# Reading a nanobody interface, one round of mutations at a time

The target is a primase-like DNA-binding domain-containing protein from Listeria, and the chain modelled here may be just one domain of it.

Target sequence: GLGMPKAVEKASSEYKSEMDVITAFIEDCCDVGEKQEVDVKVLYETYREWAKDNGQYLMSNTKFGKELGLKFEKKKTNSRRKYIGVALNKEYFKINMNF

The site mixes textures. One helix offers K41, V42, E45, T46 and E49. Another carries K90, Y92, F93, K94, N96 and M97, and runs into a tail with N98 and F99. Nearby strands add E37, V38, D39, R80, K82 and L88. So there are greasy and aromatic patches, with charges of both signs around them.

The binder is a nanobody, which grips mainly through three loops, CDR1, CDR2 and CDR3. Residues are numbered straight along each chain.

Starting binder: QVQLVESGGGSVQAGGSLRLSCAASGNIRSLVVMGWFRQGPGKEREGVASILLENSYTYYTDSVKGRFTISQDNAKNTIYLQMNSLKPEDTAMYFCAGYTLETFLRGRRRDADYWGRGTQVTVSS

Folding the sequences together gives this model.
């Protein structure tokens, strides 16, 4: 049968791996809900630290923003950009602030 | 730079209440978390309560849960600590603390970026 070119196979595998990472990040660190919101910079920097700590794929700010924008609307208010529908979860906050 | 100024300390009888305030000024948009620490006589400074400014998620050390409430007024760039049912062991210098995103993400619990000078709370039996 026809095999996929190696470049297409690599690109397809990388995309699936990136989506798996975003899903894992949201499950580990975020709450999803219609009233949730989070600053774009806060979410990306949280992802970066989470990815480093867990040995996960570390995508660029631009790539992360594109992928998250497919799942969550972005809204701009007073020169701050926010994702709507997602926020840091309370357990993530507790872990980082556990005295 | 950020300046943190506490107020509201004083002396009260056991069972009484006090409300502390901490006003932030300067580059306040750099702050993502604020909180309260305390240091009693002969003790190490310990965390009391913290609040994630973006959505008001709160965390409390066990010894104050149910008695103390941290809150914020975004319009005034101020956080509060409502302290009810005060006990003599709550006697301490109370410090306001502020965290940048980087410091918060690193999880360094006692390494806040900014500290106030403190306000004394004394609870007599």
């Amino acid at each position: 049968g026809l095999g996929m070119p190696k470049a297409v196979e690599k690109a397809s595998s990388e995309y699936k791996s990136e989506m798996d990472v975003i899903t894992a990040f949201i499950e580990d660190c975020c709450d999803v809900g219609e009233k949730q919101e989070v600053d774009v910079k806060v979410l990306y920097e949280t992802y970066r630290e989470w990815a480093k700590d867990n040995g996960q794929y570390l995508m660029s700010n631009t790539k992360f923003g594109k992928e998250l924008g497919l799942k969550f609307e972005k809204k701009k208010t007073n020169s701050r950009r926010k994702y709507i529908g997602v926020a840091l979860n309370k357990e993530y906050f507790k872990i980082n602030m556990n005295f | 730079q950020v300046q943190l100024v506490e107020s509201g300390g004083g002396s009260v009888q056991a069972g009484g209440s006090l409300r502390l305030s901490c006003a932030a000024s300067g580059n306040i948009r750099s702050l993502v978390v604020m909180g309260w620490f305390r240091q009693g006589p002969g003790k190490e400074r310990e965390g009391v309560a913290s609040i994630l400014l973006e959505n008001s998620y709160t965390y409390y050390t066990d010894s104050v849960k149910g008695r103390f409430t941290i809150s914020q007024d975004n319009a005034k760039n101020t956080i509060y600590l409502q302290m009810n049912s005060l006990k003599p062991e709550d006697t301490a210098m109370y410090f306001c603390a502020g965290y940048t995103l980087e410091t918060f993400l690193r999880g360094r619990r006692r390494d806040a970026d900014y500290w106030g000078r403190g306000t004394q709370v004394t609870v007599s039996s």

Each round mutates the template, meaning the strongest design so far. If a variant is predicted to do better, all its mutations carry forward; otherwise the template stays. Structures and binding changes alike are computed, and no experiment has confirmed them.

## Round 1: L52A + L101I

L52 in CDR2 rests against the target's F93. L101 in CDR3 sits on K41, V42 and E45. Would L52A + L101I hurt how this binder sticks to the target?

Prediction: Yes, it should hurt, and by a large margin, so the template stays. The model finds no reliable placement for either new side chain. Alanine is much smaller than leucine and may leave F93 poorly covered, though L101I could share the blame.

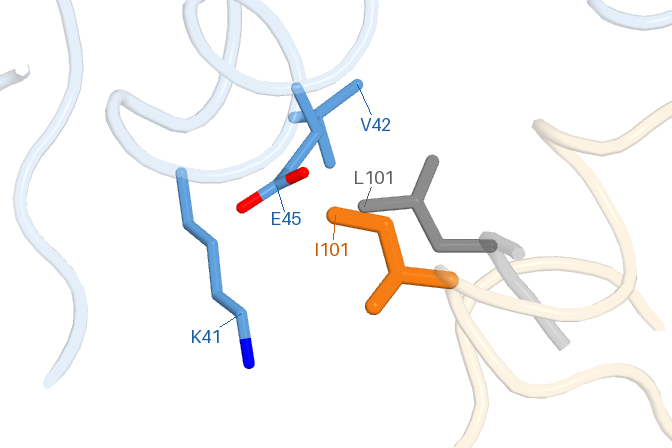
L101I beside target residues K41, V42 and E45, with the old side chain in gray, the new one in orange and the target in blue. Throughout, dashed lines are the polar contacts of just the one model drawn; the discussion ignores those that don't recur across predictions.

## Round 2: S50R + L105A

S50 in CDR2 only grazes F93, M97 and F99. L105 in CDR3 has a fuller role, lying against E45, T46, E49 and Y92. If I introduce S50R + L105A, does binding go down?

Prediction: Yes, it drops a long way, and the template is unchanged. Neither new residue gets a dependable position. One plausible reason is that arginine brings bulk and charge to a mostly greasy spot while alanine gives up bulk at another; the two effects can't be separated.

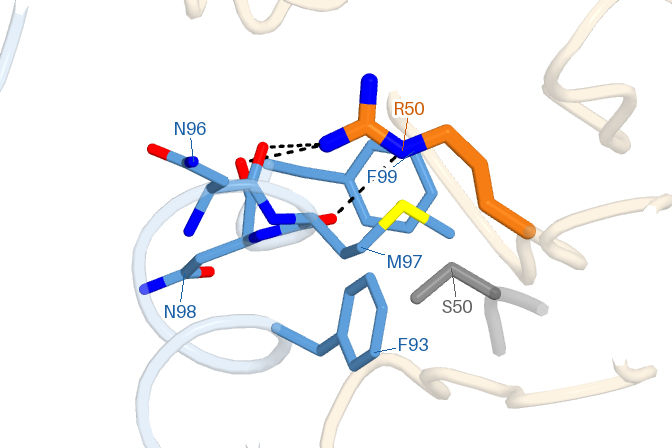
S50R beside target residues F93, N96, M97, N98 and F99.

## Round 3: R29S + L101Q

R29 in CDR1 sits near the target's R80, a pairing of like charges. L101 still covers K41, V42 and E45. Estimate whether R29S + L101Q improves, impairs or maintains binding.

Prediction: It likely impairs binding, severely, and the template stays. The new contacts can't be read with any confidence. Glutamine is polar where leucine was greasy, which probably suits V42 less. Removing a like charge near R80 doesn't rescue the pair.

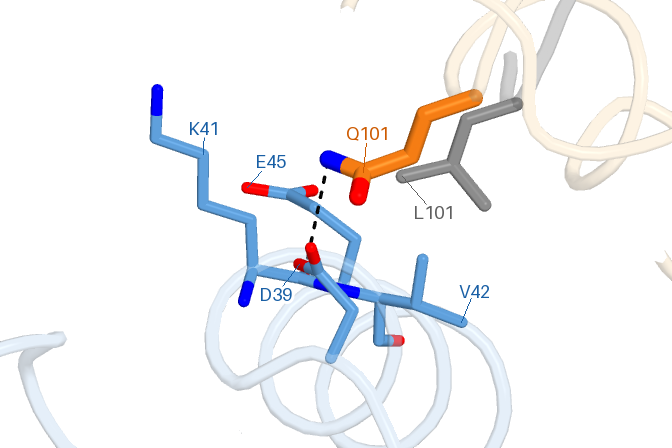
L101Q beside target residues D39, K41, V42 and E45.

## Round 4: E54D + R109M

E54 in CDR2 touches V38, and its side chain hydrogen-bonds to the backbone of D39. R109 in CDR3 touches N98 and F99 and hydrogen-bonds to N98's backbone. Claim: the E54D + R109M variant binds better than the template. Agree or disagree?

Prediction: Disagree; it binds far worse, and the template holds. D54 makes only loose contact around V38 and D39, while M109 moves to N96 and M97. The binder's R106 gains salt bridges with E45 and E49, but Y99 loses M97 and L105 loses Y92. Aspartate keeps the charge on a shorter side chain, which may be too short here.

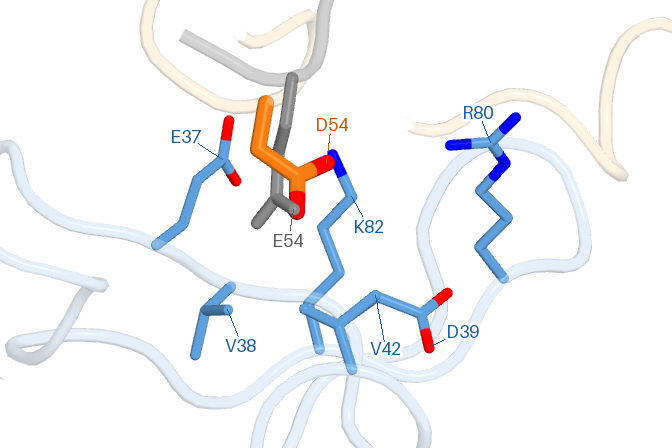
E54D beside target residues E37, V38, D39, V42, R80 and K82.

## Round 5: Y57V + F104L + L105R + R109F

Y57 in CDR2 touches N89, K90 and F93. F104 in CDR3 covers Y92, F93, N96 and M97, and its backbone hydrogen-bonds to N96. L105 and R109 keep the roles described above. How would you classify the effect of Y57V + F104L + L105R + R109F on interface affinity: enhancing, neutral or detrimental?

Prediction: Detrimental, strongly so; nothing carries forward. None of the four replacements lands in a trustworthy position. Two aromatic rings vanish near F93, a likely cost, but with four mutations at once no single culprit emerges.

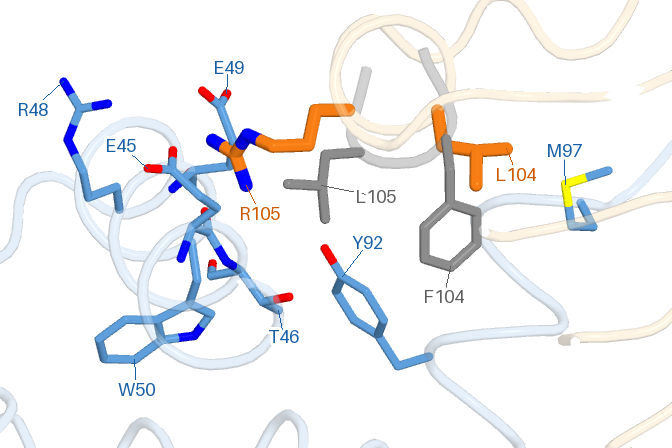
L105R and F104L, laid onto the earlier design's pose, beside target residues E45, T46, R48, E49, W50, Y92 and M97.

## Round 6: Y57H + R110N

Y57 is again the tyrosine against N89, K90 and F93. R110, late in CDR3, has no steady contact with the target. If Y57H + R110N were adopted, would it be worth keeping for binding?

Prediction: Yes, binding improves, and both mutations join the template. H57 keeps all three neighbors and adds side-chain hydrogen bonds to the backbones of L88 and K90. Nearby, L52 now reaches L88, and N55 hydrogen-bonds to L88's backbone. Histidine is aromatic yet more polar than tyrosine, a combination that may suit this edge. N110 still touches nothing steadily, though its contribution isn't isolated.

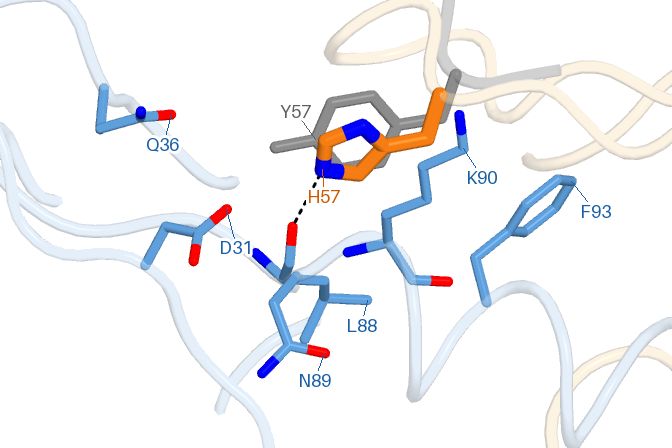
Y57H beside target residues D31, Q36, L88, N89, K90 and F93.

## Round 7: V33I + Y59Q

V33 in CDR1 nestles against F93 and M97. Y59 in CDR2 touches F93, K94 and F99. Would V33I + Y59Q hurt how this binder sticks to the target?

Prediction: Yes, badly, so the template from round 6 stands. Neither new side chain is placed with confidence. V33I is a mild change on paper, while Y59Q swaps an aromatic ring for a polar chain beside two phenylalanines. The second looks like the likelier problem, but that is an inference.

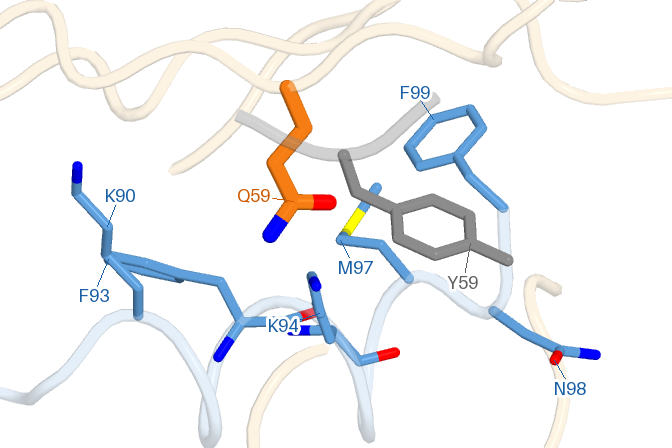
Y59Q beside target residues K90, F93, K94, M97, N98 and F99.

## Round 8: I51M + L105I

I51 in CDR2 just brushes F93. L105 lies against E45, T46, E49 and Y92. If I introduce I51M + L105I, does binding go down?

Prediction: No, it goes up, and both mutations are carried forward. Oddly, I105 touches less than leucine did, keeping only E45 and E49, and M51 still just brushes F93. The visible gain is at R109, whose side chain now hydrogen-bonds to the backbones of I95 and N96. How the mutations bring that about isn't clear from the contacts.

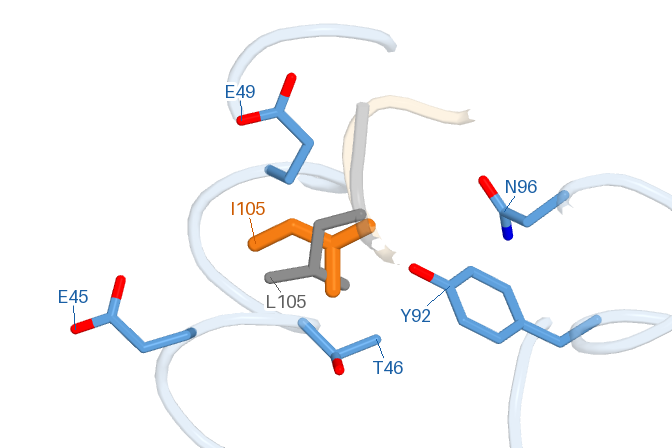
L105I beside target residues E45, T46, E49, Y92 and N96.

## Round 9: E54P + R109N

E54 now touches V38 and D39, hydrogen-bonds to D39's backbone and forms a salt bridge with K82. R109 touches M97, N98 and F99, with hydrogen bonds to N98 and to the backbones of I95, N96 and N98. Estimate whether E54P + R109N improves, impairs or maintains binding.

Prediction: It likely impairs binding by a wide margin, and the template remains. The model can't settle either replacement. Proline has no charge to offer K82, and asparagine is shorter than arginine and uncharged, so lost polar contacts are a reasonable guess.

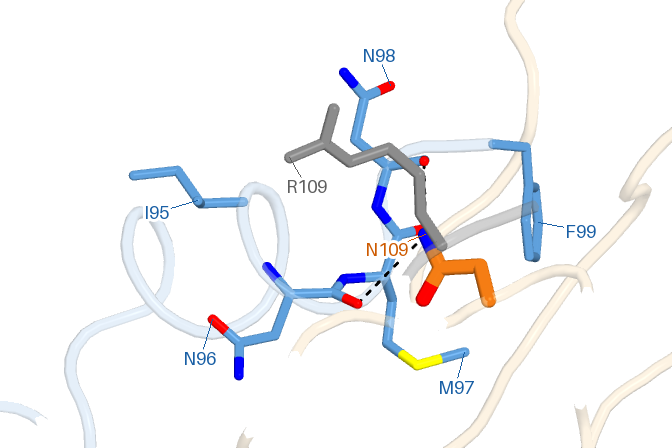
R109N beside target residues I95, N96, M97, N98 and F99.

## Round 10: N55G + S56G + I105L + R109P

In CDR2, N55 hydrogen-bonds to L88's backbone, while S56 has no steady contact. In CDR3, I105 sits on E45 and E49, and R109 has the many contacts listed in round 9. Claim: the N55G + S56G + I105L + R109P variant binds better than the template. Agree or disagree?

Prediction: Agree, it binds better, and all four mutations are adopted. L105 again reaches T46 and Y92 as well as E45 and E49. P109 gives up every hydrogen bond but keeps M97 and F99. G55 and G56 have no steady contacts, and S50 loses F99. The restored leucine's broader greasy coverage may help, but the contacts don't fully explain the gain.

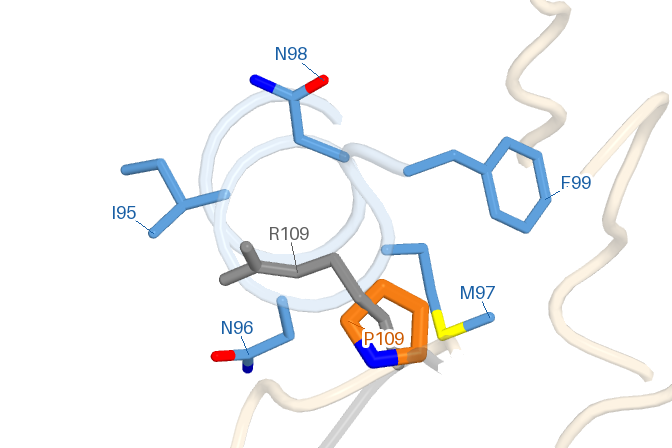
R109P beside target residues I95, N96, M97, N98 and F99.

## Round 11: Y59Q + G107L

Y59 now touches F93, K94, M97, N98 and F99, with a hydrogen bond to N98. G107 in CDR3 barely meets N96. How would you classify Y59Q + G107L: enhancing, neutral or detrimental to interface affinity?

Prediction: Detrimental, by a large margin; the template doesn't move. Here the new contacts are readable. Q59 keeps only K94, while L107 settles on N96 and F104's backbone hydrogen-bonds to N96. Those additions probably don't make up for losing an aromatic side chain among F93, M97 and F99.

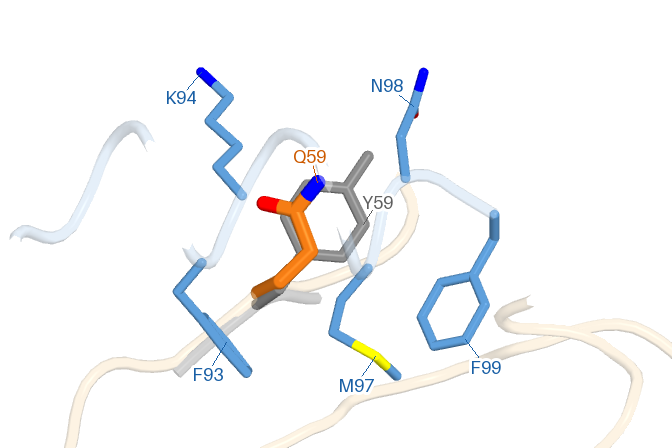
Y59Q beside target residues F93, K94, M97, N98 and F99.

## Round 12: H57Y + P109R

H57 touches N89, K90 and F93 and hydrogen-bonds to the backbones of L88 and K90. P109 sits on M97 and F99. Both mutations restore residues from the starting binder. If H57Y + P109R were adopted, would it be worth keeping?

Prediction: No, binding declines steeply, and H57 and P109 stay in the template. Neither restored side chain finds a dependable place. This fits the idea that histidine's polar contacts matter, though P109R may contribute just as much.

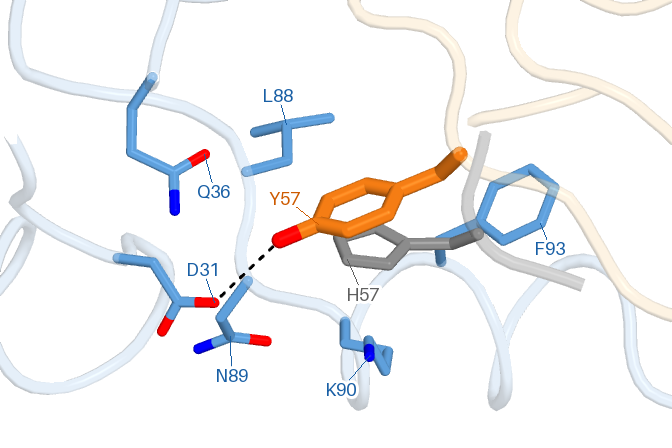
H57Y beside target residues D31, Q36, L88, N89, K90 and F93.

## Round 13: T58N + F104D

T58 in CDR2 only skims K90 and F93. F104 is buried deeper in the contact, against Y92, F93, N96 and M97. Would T58N + F104D hurt how this binder sticks to the target?

Prediction: Yes, a great deal, so the template is kept. The model gives no firm position for N58 or D104. Aspartate is small and charged where a large aromatic ring met Y92, F93 and M97, which is the likelier source of trouble.

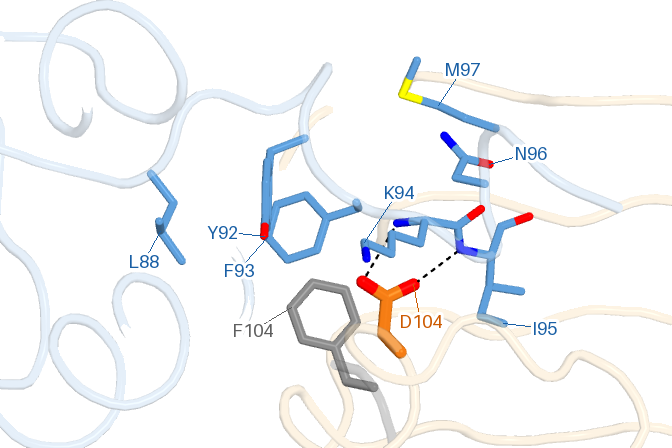
F104D beside target residues L88, Y92, F93, K94, I95, N96 and M97.

## Round 14: R29H + L52Y + L105D + P109K

R29 now hydrogen-bonds to N78's backbone and touches R80, where its own backbone also hydrogen-bonds. L52 covers L88 and F93, L105 covers E45, T46, E49 and Y92, and P109 covers M97 and F99. If I introduce R29H + L52Y + L105D + P109K, does binding go down?

Prediction: Yes, it falls sharply, and none of the four is kept. No replacement is placed reliably. L105D sets a negative charge near E45 and E49, so repulsion is a fair suspicion, but the other three changes can't be cleared.

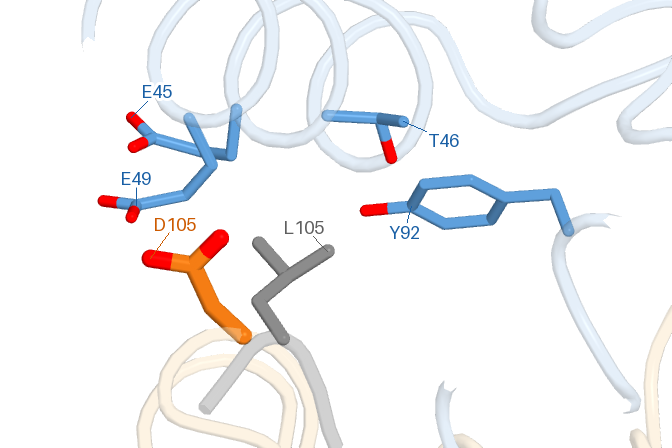
L105D, laid onto the earlier design's pose, beside target residues E45, T46, E49 and Y92.

## Round 15: T58F + Y59T

T58 still skims K90 and F93, and Y59 still spans F93, K94, M97, N98 and F99 with its hydrogen bond to N98. Estimate whether T58F + Y59T improves, impairs or maintains binding.

Prediction: It likely impairs binding, clearly though less drastically than many earlier rounds, and the template stays. T59 keeps F93 and K94 but loses the rest. F58 lies loosely near the same two residues. Elsewhere, L52 loses L88 and E54 loses V38. Threonine is probably too small to cover what tyrosine did, and a new ring next door doesn't compensate.

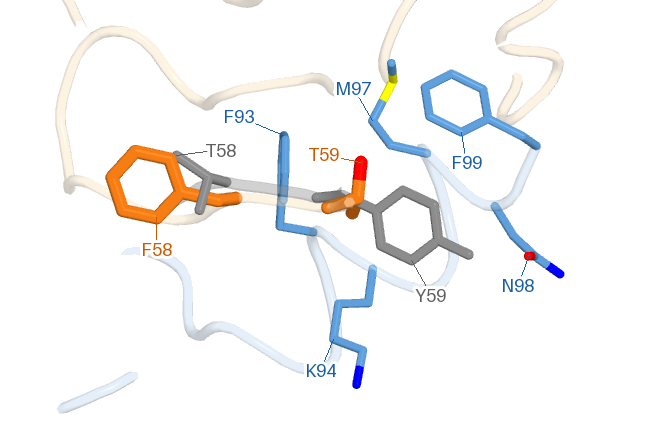
Y59T and T58F beside target residues F93, K94, M97, N98 and F99.

## Round 16: S50G + R108P

S50 has only light contact with F93, M97 and F99, and R108 in CDR3 hardly meets N96. Claim: the S50G + R108P variant binds better than the template. Agree or disagree?

Prediction: Disagree; it binds far worse, and the template is unchanged. The model can't place either new residue dependably. Since neither old side chain did much at the interface, the contacts don't explain so large a loss.

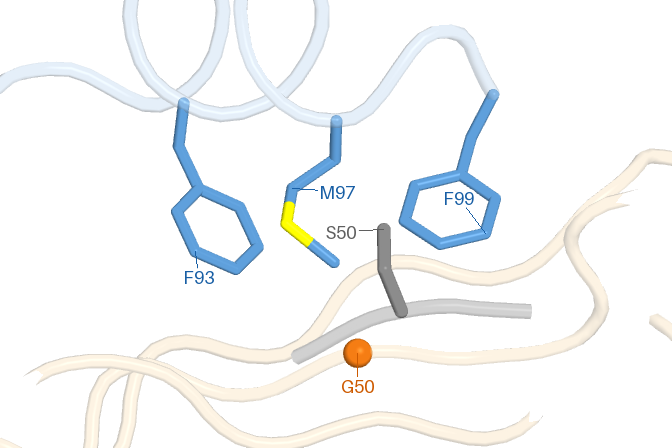
S50G beside target residues F93, M97 and F99.

## Round 17: T58S + Y59L + F104L + G107R

T58 and G107 make only slight contact, with K90 and F93 and with N96 respectively. Y59 and F104 are the two aromatics spread over F93 and M97. How would you classify T58S + Y59L + F104L + G107R: enhancing, neutral or detrimental to interface affinity?

Prediction: Detrimental, and heavily; the template stays as it was. None of the new side chains has a trustworthy position. Leucine is greasy but not aromatic, so losing both rings is a likely cause, with the other two mutations still in play.

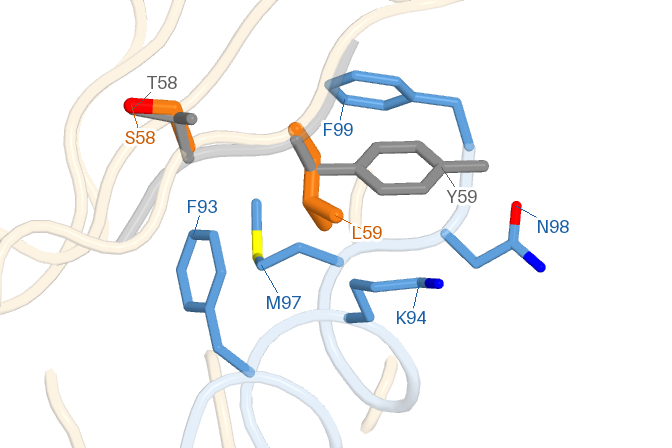
Y59L and T58S, laid onto the earlier design's pose, beside target residues F93, K94, M97, N98 and F99.

## What this target wants from a binder

The strongest design is the one from round 10, predicted to bind far better than the starting binder. It differs by I51M, N55G, S56G, Y57H, R109P and R110N.

Final binder: QVQLVESGGGSVQAGGSLRLSCAASGNIRSLVVMGWFRQGPGKEREGVASMLLEGGHTYYTDSVKGRFTISQDNAKNTIYLQMNSLKPEDTAMYFCAGYTLETFLRGRPNDADYWGRGTQVTVSS

The predictions favor keeping aromatics at the center. Y59 and F104 cover F93 and M97, and every replacement tried there came with a predicted loss, whether polar, small, charged or merely greasy. Around them, leucine looks best at 52 and 101. At 105 a mid-sized greasy residue seems to be needed: leucine and isoleucine both appear in improved designs, while alanine, arginine and aspartate appear only in losing ones.

At the polar edge, histidine is favored at 57, where it meets the backbones of L88 and K90. Glutamate is favored at 54, where it faces K82 and D39's backbone; neither aspartate nor proline held up. R29 also seems worth keeping. Position 109 is less settled: proline is in the final design, but arginine served well in an earlier one.

What to avoid, on these predictions, is shrinking the greasy contacts, putting a negative charge near E45 and E49, or assuming that lightly touching positions such as S50 are free to change. Most of these lessons carry some doubt, because mutations always arrived together and no round tested one alone.

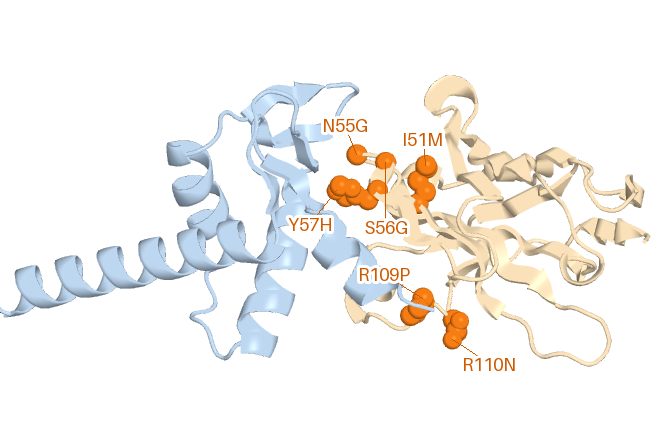
The whole final complex, with the target in pale blue, the binder in pale orange and the side chains that differ from the start as orange spheres.